# Swaps in a nanobody against a Haladaptatus beta-helix protein

The target was a right-handed parallel beta-helix repeat-containing protein from Haladaptatus.

Target sequence, possibly a single domain: MINASHVTVNGSGHTIKGRGVTDTTGVLVDNASGVSDVTIHSVRVVRWNRAIHVSNASSVTVRNVSAVRSTEGITVWNSSNVSIEHSRSARNLFGILVDNRSENVDYSTLHYYENQLNSTRGRGQVSS

Starting nanobody, numbered sequentially along the chain: QVQLVESGGGLVQAGGSLRLSCAASGSTSNIYVMGWYRQAPGKQREVVATSTSGGSTGYADSVKGRFTISRDNDKNTVDLQMNNLKPEDTADYYCRASRDYGGRGGYDYWGQGTQVTVSS

Co-folded model of the target and the binder:
Amino acid sequence: MINASHVTVNGSGHTIKGRGVTDTTGVLVDNASGVSDVTIHSVRVVRWNRAIHVSNASSVTVRNVSAVRSTEGITVWNSSNVSIEHSRSARNLFGILVDNRSENVDYSTLHYYENQLNSTRGRGQVSS
Amino acid sequence: QVQLVESGGGLVQAGGSLRLSCAASGSTSNIYVMGWYRQAPGKQREVVATSTSGGSTGYADSVKGRFTISRDNDKNTVDLQMNNLKPEDTADYYCRASRDYGGRGGYDYWGQGTQVTVSS
Repeated sequence: MINASHVTVNGSGHTIKGRGVTDTTGVLVDNASGVSDVTIHSVRVVRWNRAIHVSNASSVTVRNVSAVRSTEGITVWNSSNVSIEHSRSARNLFGILVDNRSENVDYSTLHYYENQLNSTRGRGQVSS
Repeated sequence: QVQLVESGGGLVQAGGSLRLSCAASGSTSNIYVMGWYRQAPGKQREVVATSTSGGSTGYADSVKGRFTISRDNDKNTVDLQMNNLKPEDTADYYCRASRDYGGRGGYDYWGQGTQVTVSS
């Protein structure tokens, strides 16, 4: 979990492998008070409910990552100025999901492979 | 261990609306994913809309803006509101529930299906 600002996480090409159980997240960027200026790079994230989840954040860069065999490959909730660069989302239910509250999210260089839904503009909480 | 029952299918004219409902019963405490898939004659089953208990929803491009999925985690139901229906939406619609997607022990449950026919 990354809950502090001004953080760079270098995965060094390693794999973070989960067991795919309910409510699990591989790489989480979140803080209820907000978090800013975070870079995550050079990591593979495999078999999670959420592989890479960015929430309540601003100025986040996700670079050279792979989100694989998860329910949600990459999710961006209530965040702004998020860049997903030279990355891959593969064999997930959701390739990338960006909620309606998020702004300025660039994922033009995200590569998709065998997801059920590649790119989706999702809602946050569904029960109303 | 989990049974899914769909309802709400039928015949409707193009431009019309239908609401599909799916109720899950049995051992439902660990269901994470609930959603709707469809299969037209001669085609592979495809995702229409899906949701997670954590609040994520997603739609196939062909139905965005016309279909709305809603989920009640307390009742273990998932509904699909289908508006502005087109003949291309004609298919058998299936409810799906799963404990997880990418893990080793994923349990997939499917309903029997409900037919939607959209006449031109």

All structures and binding changes here were predicted by computer, and none was measured in the lab.

## Step 1: Gly54Tyr/Tyr59Phe

The modelled interface deteriorated with Gly54Tyr/Tyr59Phe in CDR2, so the starting nanobody remained the template, the best design so far. Binder Gly54 had grazed target Arg50, Trp77 and Gln125, and binder Tyr59 had brushed target Leu117 and Thr120. The variant could not be placed reliably, and either the added ring or the missing hydroxyl could have been responsible.

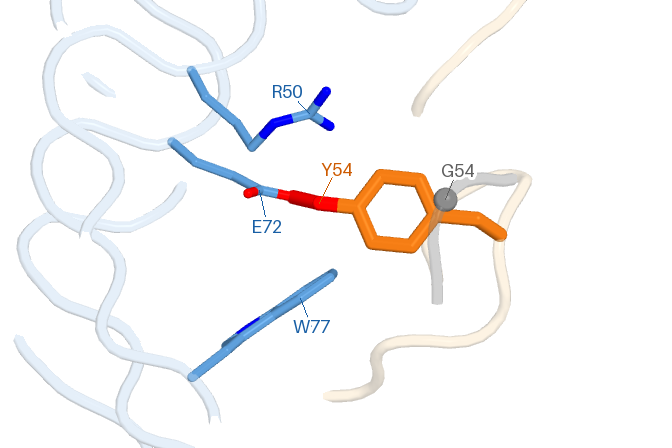
Gly54Tyr near target Arg50, Glu72 and Trp77, with the old side chain gray, the new one orange and target residues blue. Here and below, any dashes link polar atoms that lie close in one sampled model; a bond that most other predictions lack is treated as absent in the text.

## Step 2: Thr52Ser

Thr52Ser in CDR2 made the modelled interface deteriorate and was dropped. The threonine had only lightly touched target Thr71, Glu72 and Phe94, yet the serine variant had no dependable pose. The lost methyl group may have filled a small space or steadied the loop.

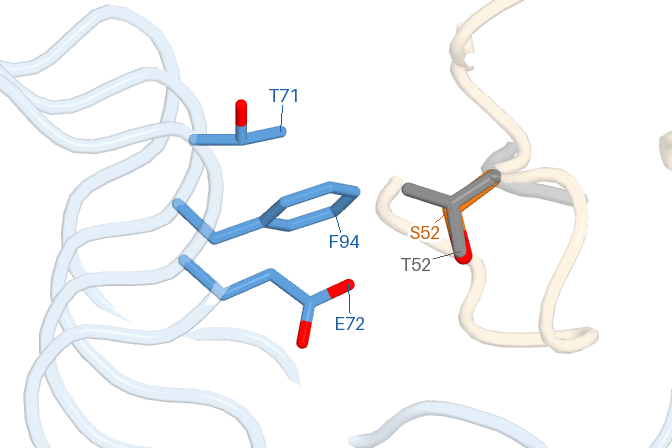
Thr52Ser laid onto the template's pose, beside target Thr71, Glu72 and Phe94.

## Step 3: Gly58Val

With Gly58Val in CDR2, the modelled interface deteriorated, and the template stood. The glycine had skimmed target Phe94, Leu117 and Thr120, while the variant's placement was uncertain. A branched side chain may not have fitted there, or the backbone may have needed glycine's freedom.

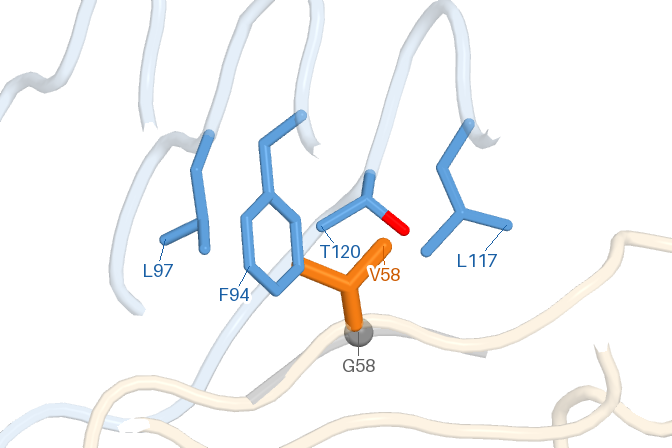
Gly58Val laid onto the template's pose, near target Phe94, Leu97, Leu117 and Thr120.

## Step 4: Gly55His/Gly58His

After Gly55His/Gly58His in CDR2, the modelled interface deteriorated, and neither swap was kept. Binder Gly55 had just reached target Arg123, and binder Gly58 had lain by target Phe94. No trustworthy pose emerged. That was consistent with limited room at position 58, although the swap at 55 could also have hurt.

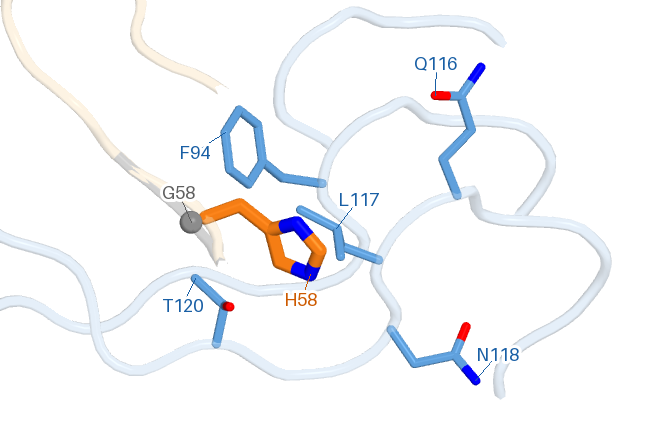
Gly58His laid onto the template's pose, near target Phe94, Gln116, Leu117 and Thr120.

## Step 5: Thr57Trp/Gly103Gln

Thr57Trp/Gly103Gln, in CDR2 and CDR3, improved the modelled interface and gave a new template. Binder Trp57 retained the threonine's hydrogen bond to the backbone of target Arg123 and added packing against target Gly122 and Arg123. A broad indole is well suited to lying over backbone and arginine's carbon chain.

Binder Gly103 had grazed target Arg19 and Gly20, and the glutamine found no consistent partner. The contacts pointed toward tryptophan, but this step did not separate the swaps.

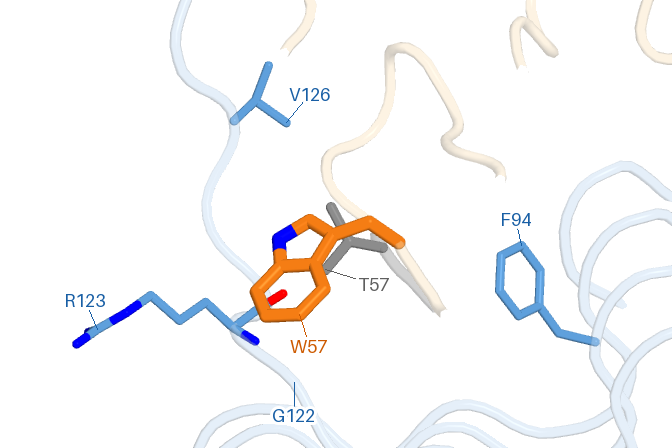
Thr57Trp with target Phe94, Gly122, Arg123 and Val126.

## Step 6: Tyr101Ala

The modelled interface improved with Tyr101Ala in CDR3, which was carried forward. In the starting design, the tyrosine had covered target Ser70, Thr71, Asn92, Leu93 and Gln116, but in the current template it rested only on target Gly20. Alanine made backbone-to-backbone hydrogen bonds with target Gly20 and Thr71 and nestled against target Thr22 and Asn49. Removing the ring probably let the loop's main chain approach the surface.

Binder Tyr32 also moved its hydrogen bond from target Glu72 to Asn49. The binder's backbone gained a bond from Gly102 to target Arg47 and lost one from Gly54 to target Arg50.

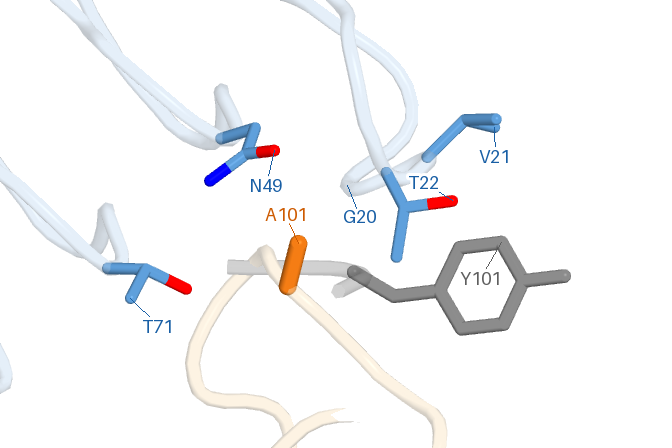
Tyr101Ala among target Gly20, Thr22, Asn49 and Thr71.

## Step 7: Gln103Gly

The reversion Gln103Gly caused the modelled interface to deteriorate, so glutamine stayed. By now, binder Gln103 lay against target Arg69, Ser70, Asn92 and Leu93 and hydrogen bonded to target Thr71, covering much of the tyrosine's original patch. Glycine only brushed target Arg69 and Thr71, and binder Gly102 lost its bond to target Arg47. Glutamine's reach apparently mattered in the rearranged loop.

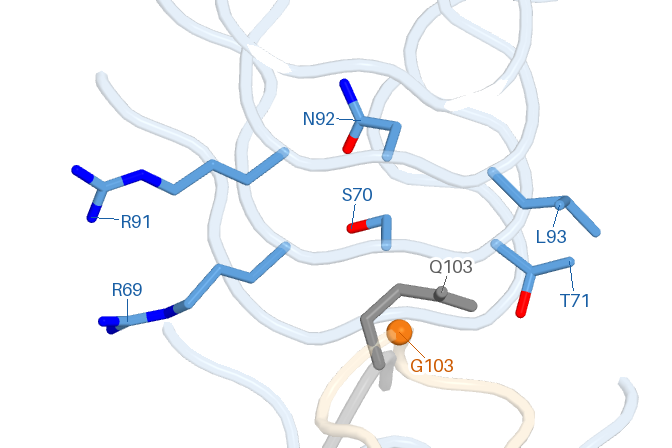
Gln103Gly beside target Arg69, Ser70, Thr71, Asn92 and Leu93.

## Step 8: Tyr32Lys

When Tyr32Lys was tried in CDR1, the modelled interface deteriorated, and the swap was discarded. Tyrosine had packed against target Thr22, Asn49 and Thr71 and hydrogen bonded to that asparagine. Lysine held only the Thr22 contact, and some CDR2 and CDR3 contacts disappeared too. A flexible, charged chain seemed a poor substitute for a flat ring on this neutral, polar patch.

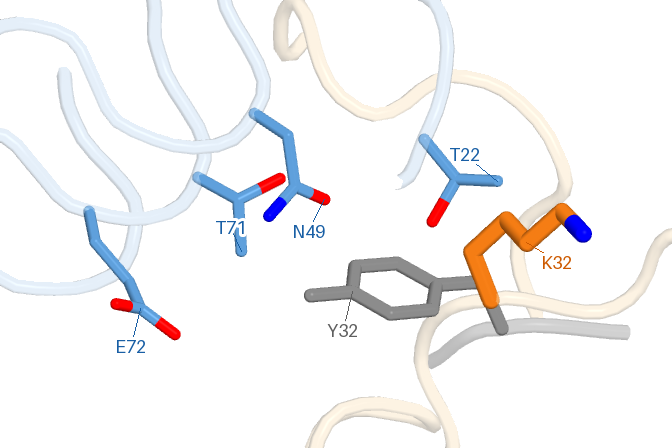
Tyr32Lys with target Thr22, Asn49, Thr71 and Glu72.

## Step 9: Arg96Lys

Arg96Lys in CDR3 left the modelled interface about the same and was not adopted. Arginine had scarcely reached target Leu93, and lysine made no lasting contact, as might be expected of a peripheral position. Binder Tyr37 lost its packing against target Gln116, and binder Gln103 its bond to target Thr71, without evident cost.

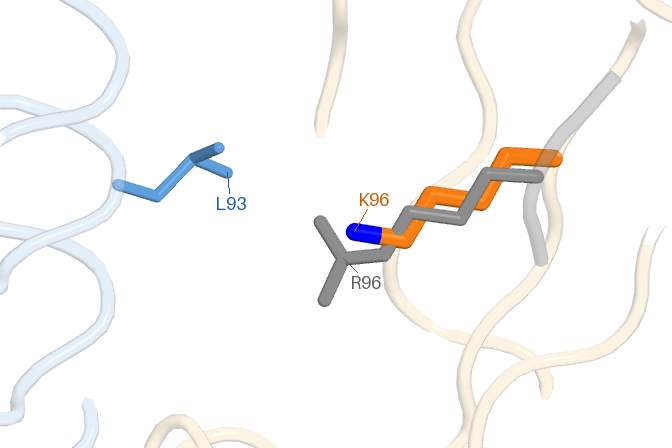
Arg96Lys near target Leu93.

## Step 10: Ala101Arg

The modelled interface deteriorated with Ala101Arg, and the template kept alanine. Of alanine's contacts, arginine preserved only the backbone bond to target Gly20. Binder Gln103 also lost contacts with target Ser70, Thr71 and Leu93. As with tyrosine, a large side chain here probably kept the loop from seating closely.

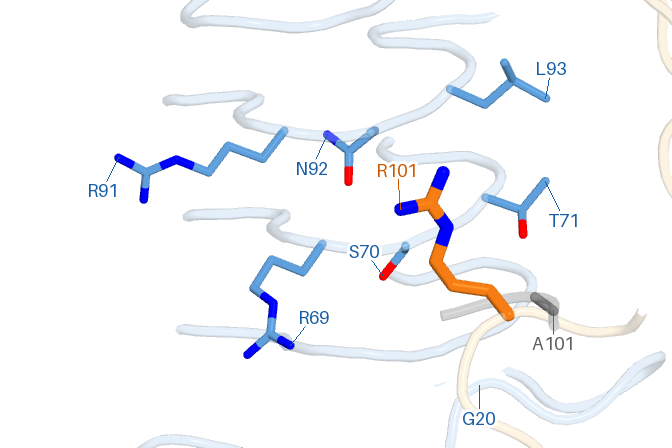
Ala101Arg with target Gly20, Arg69, Ser70, Thr71 and Leu93.

## Step 11: Thr52Tyr

Thr52Tyr made the modelled interface deteriorate sharply and was rejected. Threonine had sat in light contact with target Thr71, Leu93 and Phe94. The ring may have been too large for that space, though without a reliable pose the contacts could not confirm it.

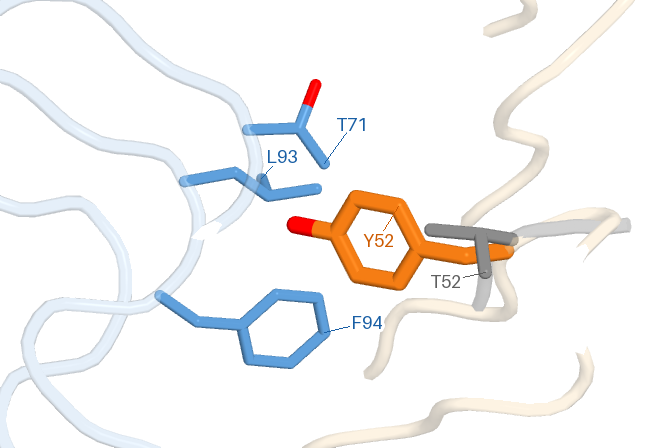
Thr52Tyr laid onto the template's pose, beside target Thr71, Leu93 and Phe94.

## Step 12: Asp100Thr/Ala101Gly

With Asp100Thr/Ala101Gly in CDR3, the modelled interface held roughly steady, and the template was retained. Binder position 100 touched the target only faintly before and after. Binder Gly101 gave up alanine's packing and backbone bonds, while binder Tyr32 switched its hydrogen bond from target Asn49 back to Glu72. The contacts did not explain why those losses cost so little.

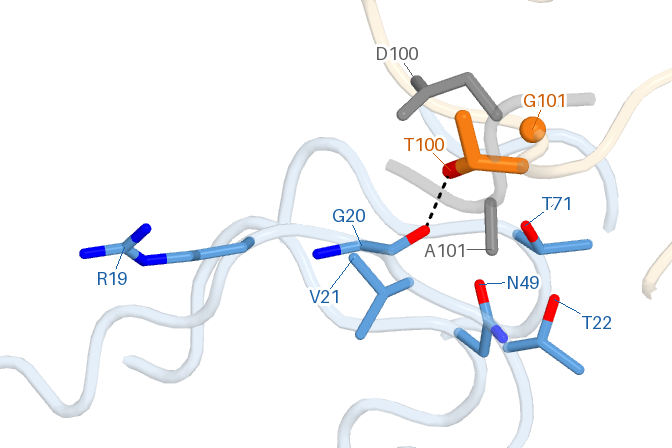
Asp100Thr/Ala101Gly near target Gly20, Thr22, Asn49 and Thr71.

## Step 13: Ser56Arg/Gln103Gly

Ser56Arg/Gln103Gly, in CDR2 and CDR3, left the modelled interface essentially unchanged and was not carried forward. Binder Ser56 had hydrogen bonded to target Glu72 and leaned on target Phe94. Arginine formed a salt bridge with that glutamate and packed along target Glu72, Phe94 and Leu97, while glycine surrendered the glutamine's packing. Since Gln103Gly alone had hurt this same template, the arginine probably compensated.

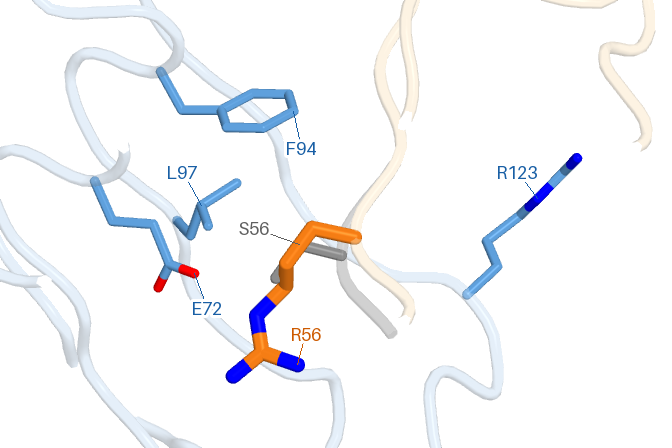
Ser56Arg with target Glu72, Phe94, Leu97 and Arg123.

## Step 14: Val33Ile/Gly105Arg

Following Val33Ile/Gly105Arg, in CDR1 and CDR3, the modelled interface improved, and both swaps joined the template. Isoleucine rested on target Leu93 as valine had, perhaps filling that hydrophobic contact better. Binder position 105 had no consistent partner before or after, and binder Gln103 lost its bond to target Thr71. The contacts offered no clear explanation, and neither swap could be credited alone.

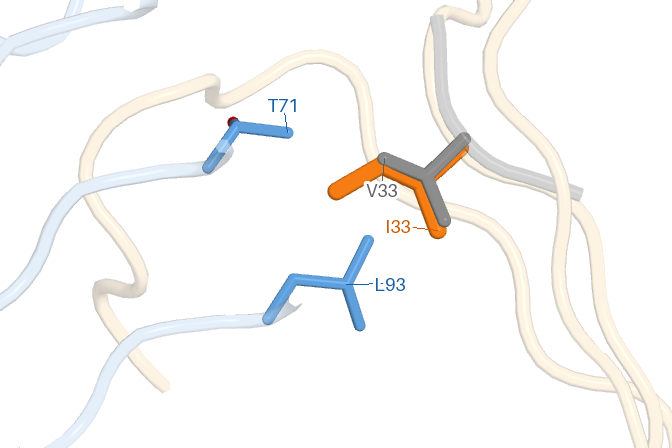
Val33Ile beside target Thr71 and Leu93.

## Step 15: Ser56Leu

Ser56Leu improved the modelled interface and entered the template. Serine's hydrogen bond to target Glu72 disappeared, and leucine packed against both that glutamate and target Phe94. Together with the arginine result, this suggested that the site rewarded a longer side chain with more nonpolar surface. A surface hydrogen bond competes with water, so trading it for packing can pay.

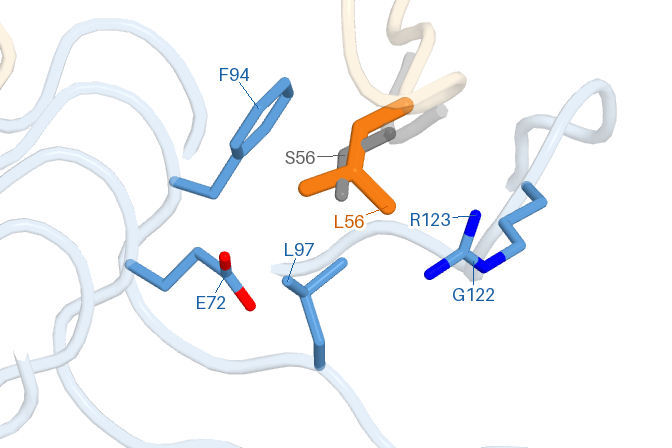
Ser56Leu with target Glu72, Phe94 and Leu97.

## Step 16: Trp57Thr/Ala101Thr

The modelled interface deteriorated greatly with Trp57Thr/Ala101Thr, and both swaps were dropped. Binder Trp57 had by then been lying on target Gly124, whereas threonine merely skimmed target Phe94 and Thr120.

Binder Thr101 kept much of alanine's packing and bonding, but binder Gly102 lost its bond to target Arg47, and binder Gln103 came off target Arg69 and Ser70. A new salt bridge from binder Asp100 to target Arg47 did not rescue the design. The missing indole, a displaced CDR3 or both could have done the damage.

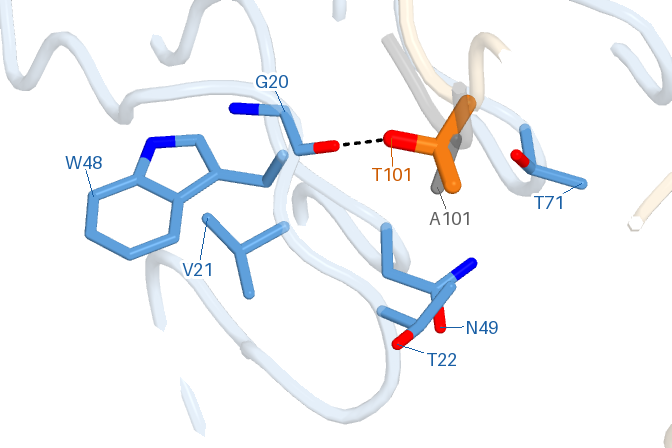
Ala101Thr among target Gly20, Thr22, Trp48, Asn49 and Thr71.

## Step 17: Thr52Lys

With Thr52Lys, the modelled interface deteriorated severely, leaving the template as it was. Where threonine had made only glancing contacts, lysine packed against target Thr71 and Glu72 and formed a salt bridge with the latter. It also brought its positive charge close to target Arg50, and binder Gly102 lost its bond to target Arg47. Repulsion may have contributed, but the serine and tyrosine results suggested that this position also demanded a particular size and shape.

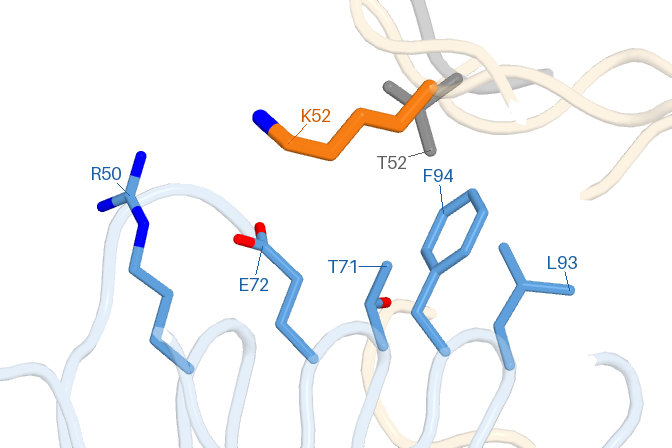
Thr52Lys with target Arg50, Thr71, Glu72 and Phe94.

## What the predictions favored

The best design carried Val33Ile/Ser56Leu/Thr57Trp/Tyr101Ala/Gly103Gln/Gly105Arg. Its modelled interface was confidently predicted and much improved over the start.

Final nanobody: QVQLVESGGGLVQAGGSLRLSCAASGSTSNIYIMGWYRQAPGKQREVVATSTSGGLWGYADSVKGRFTISRDNDKNTVDLQMNNLKPEDTADYYCRASRDAGQRRGYDYWGQGTQVTVSS

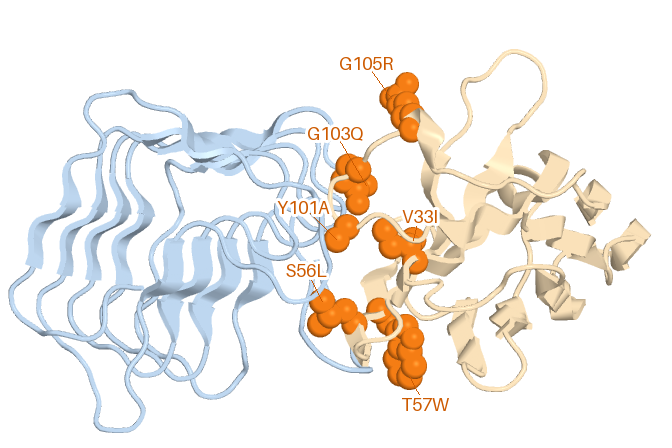
The final complex, with the target pale blue, the binder pale orange and side chains that differ from the start as orange spheres.

In CDR3, the predictions favored a loop lying close to the target. A small residue at binder position 101 suited this, with alanine allowing backbone bonds to target Gly20 and Thr71. Binder Gly102 bonded to target Arg47, the long, polar Gln103 reached target Arg69, Ser70, Asn92 and Leu93, and binder Arg104 bonded to the backbone of target Arg19.

Elsewhere they favored aromatic and aliphatic packing: binder Tyr32 at target Thr22, Asn49 and Thr71, and binder Leu56 at target Glu72 and Phe94. Binder Ile33 on target Leu93 and binder Trp57 on target Gly124 fitted that pattern, though both were tested only in paired swaps. The binder's Tyr37, Val47 and Thr50, never varied, together covered target Leu93, Phe94, Gln116 and Leu117.

On the binder, the predictions argued against bulk at 101, lysine at 32, stripping the side chain from 103 without compensation, and probably any enlargement of Gly58. They also favored leaving Thr52 alone: despite its light contacts, smaller, aromatic and positively charged replacements all made the modelled interface deteriorate.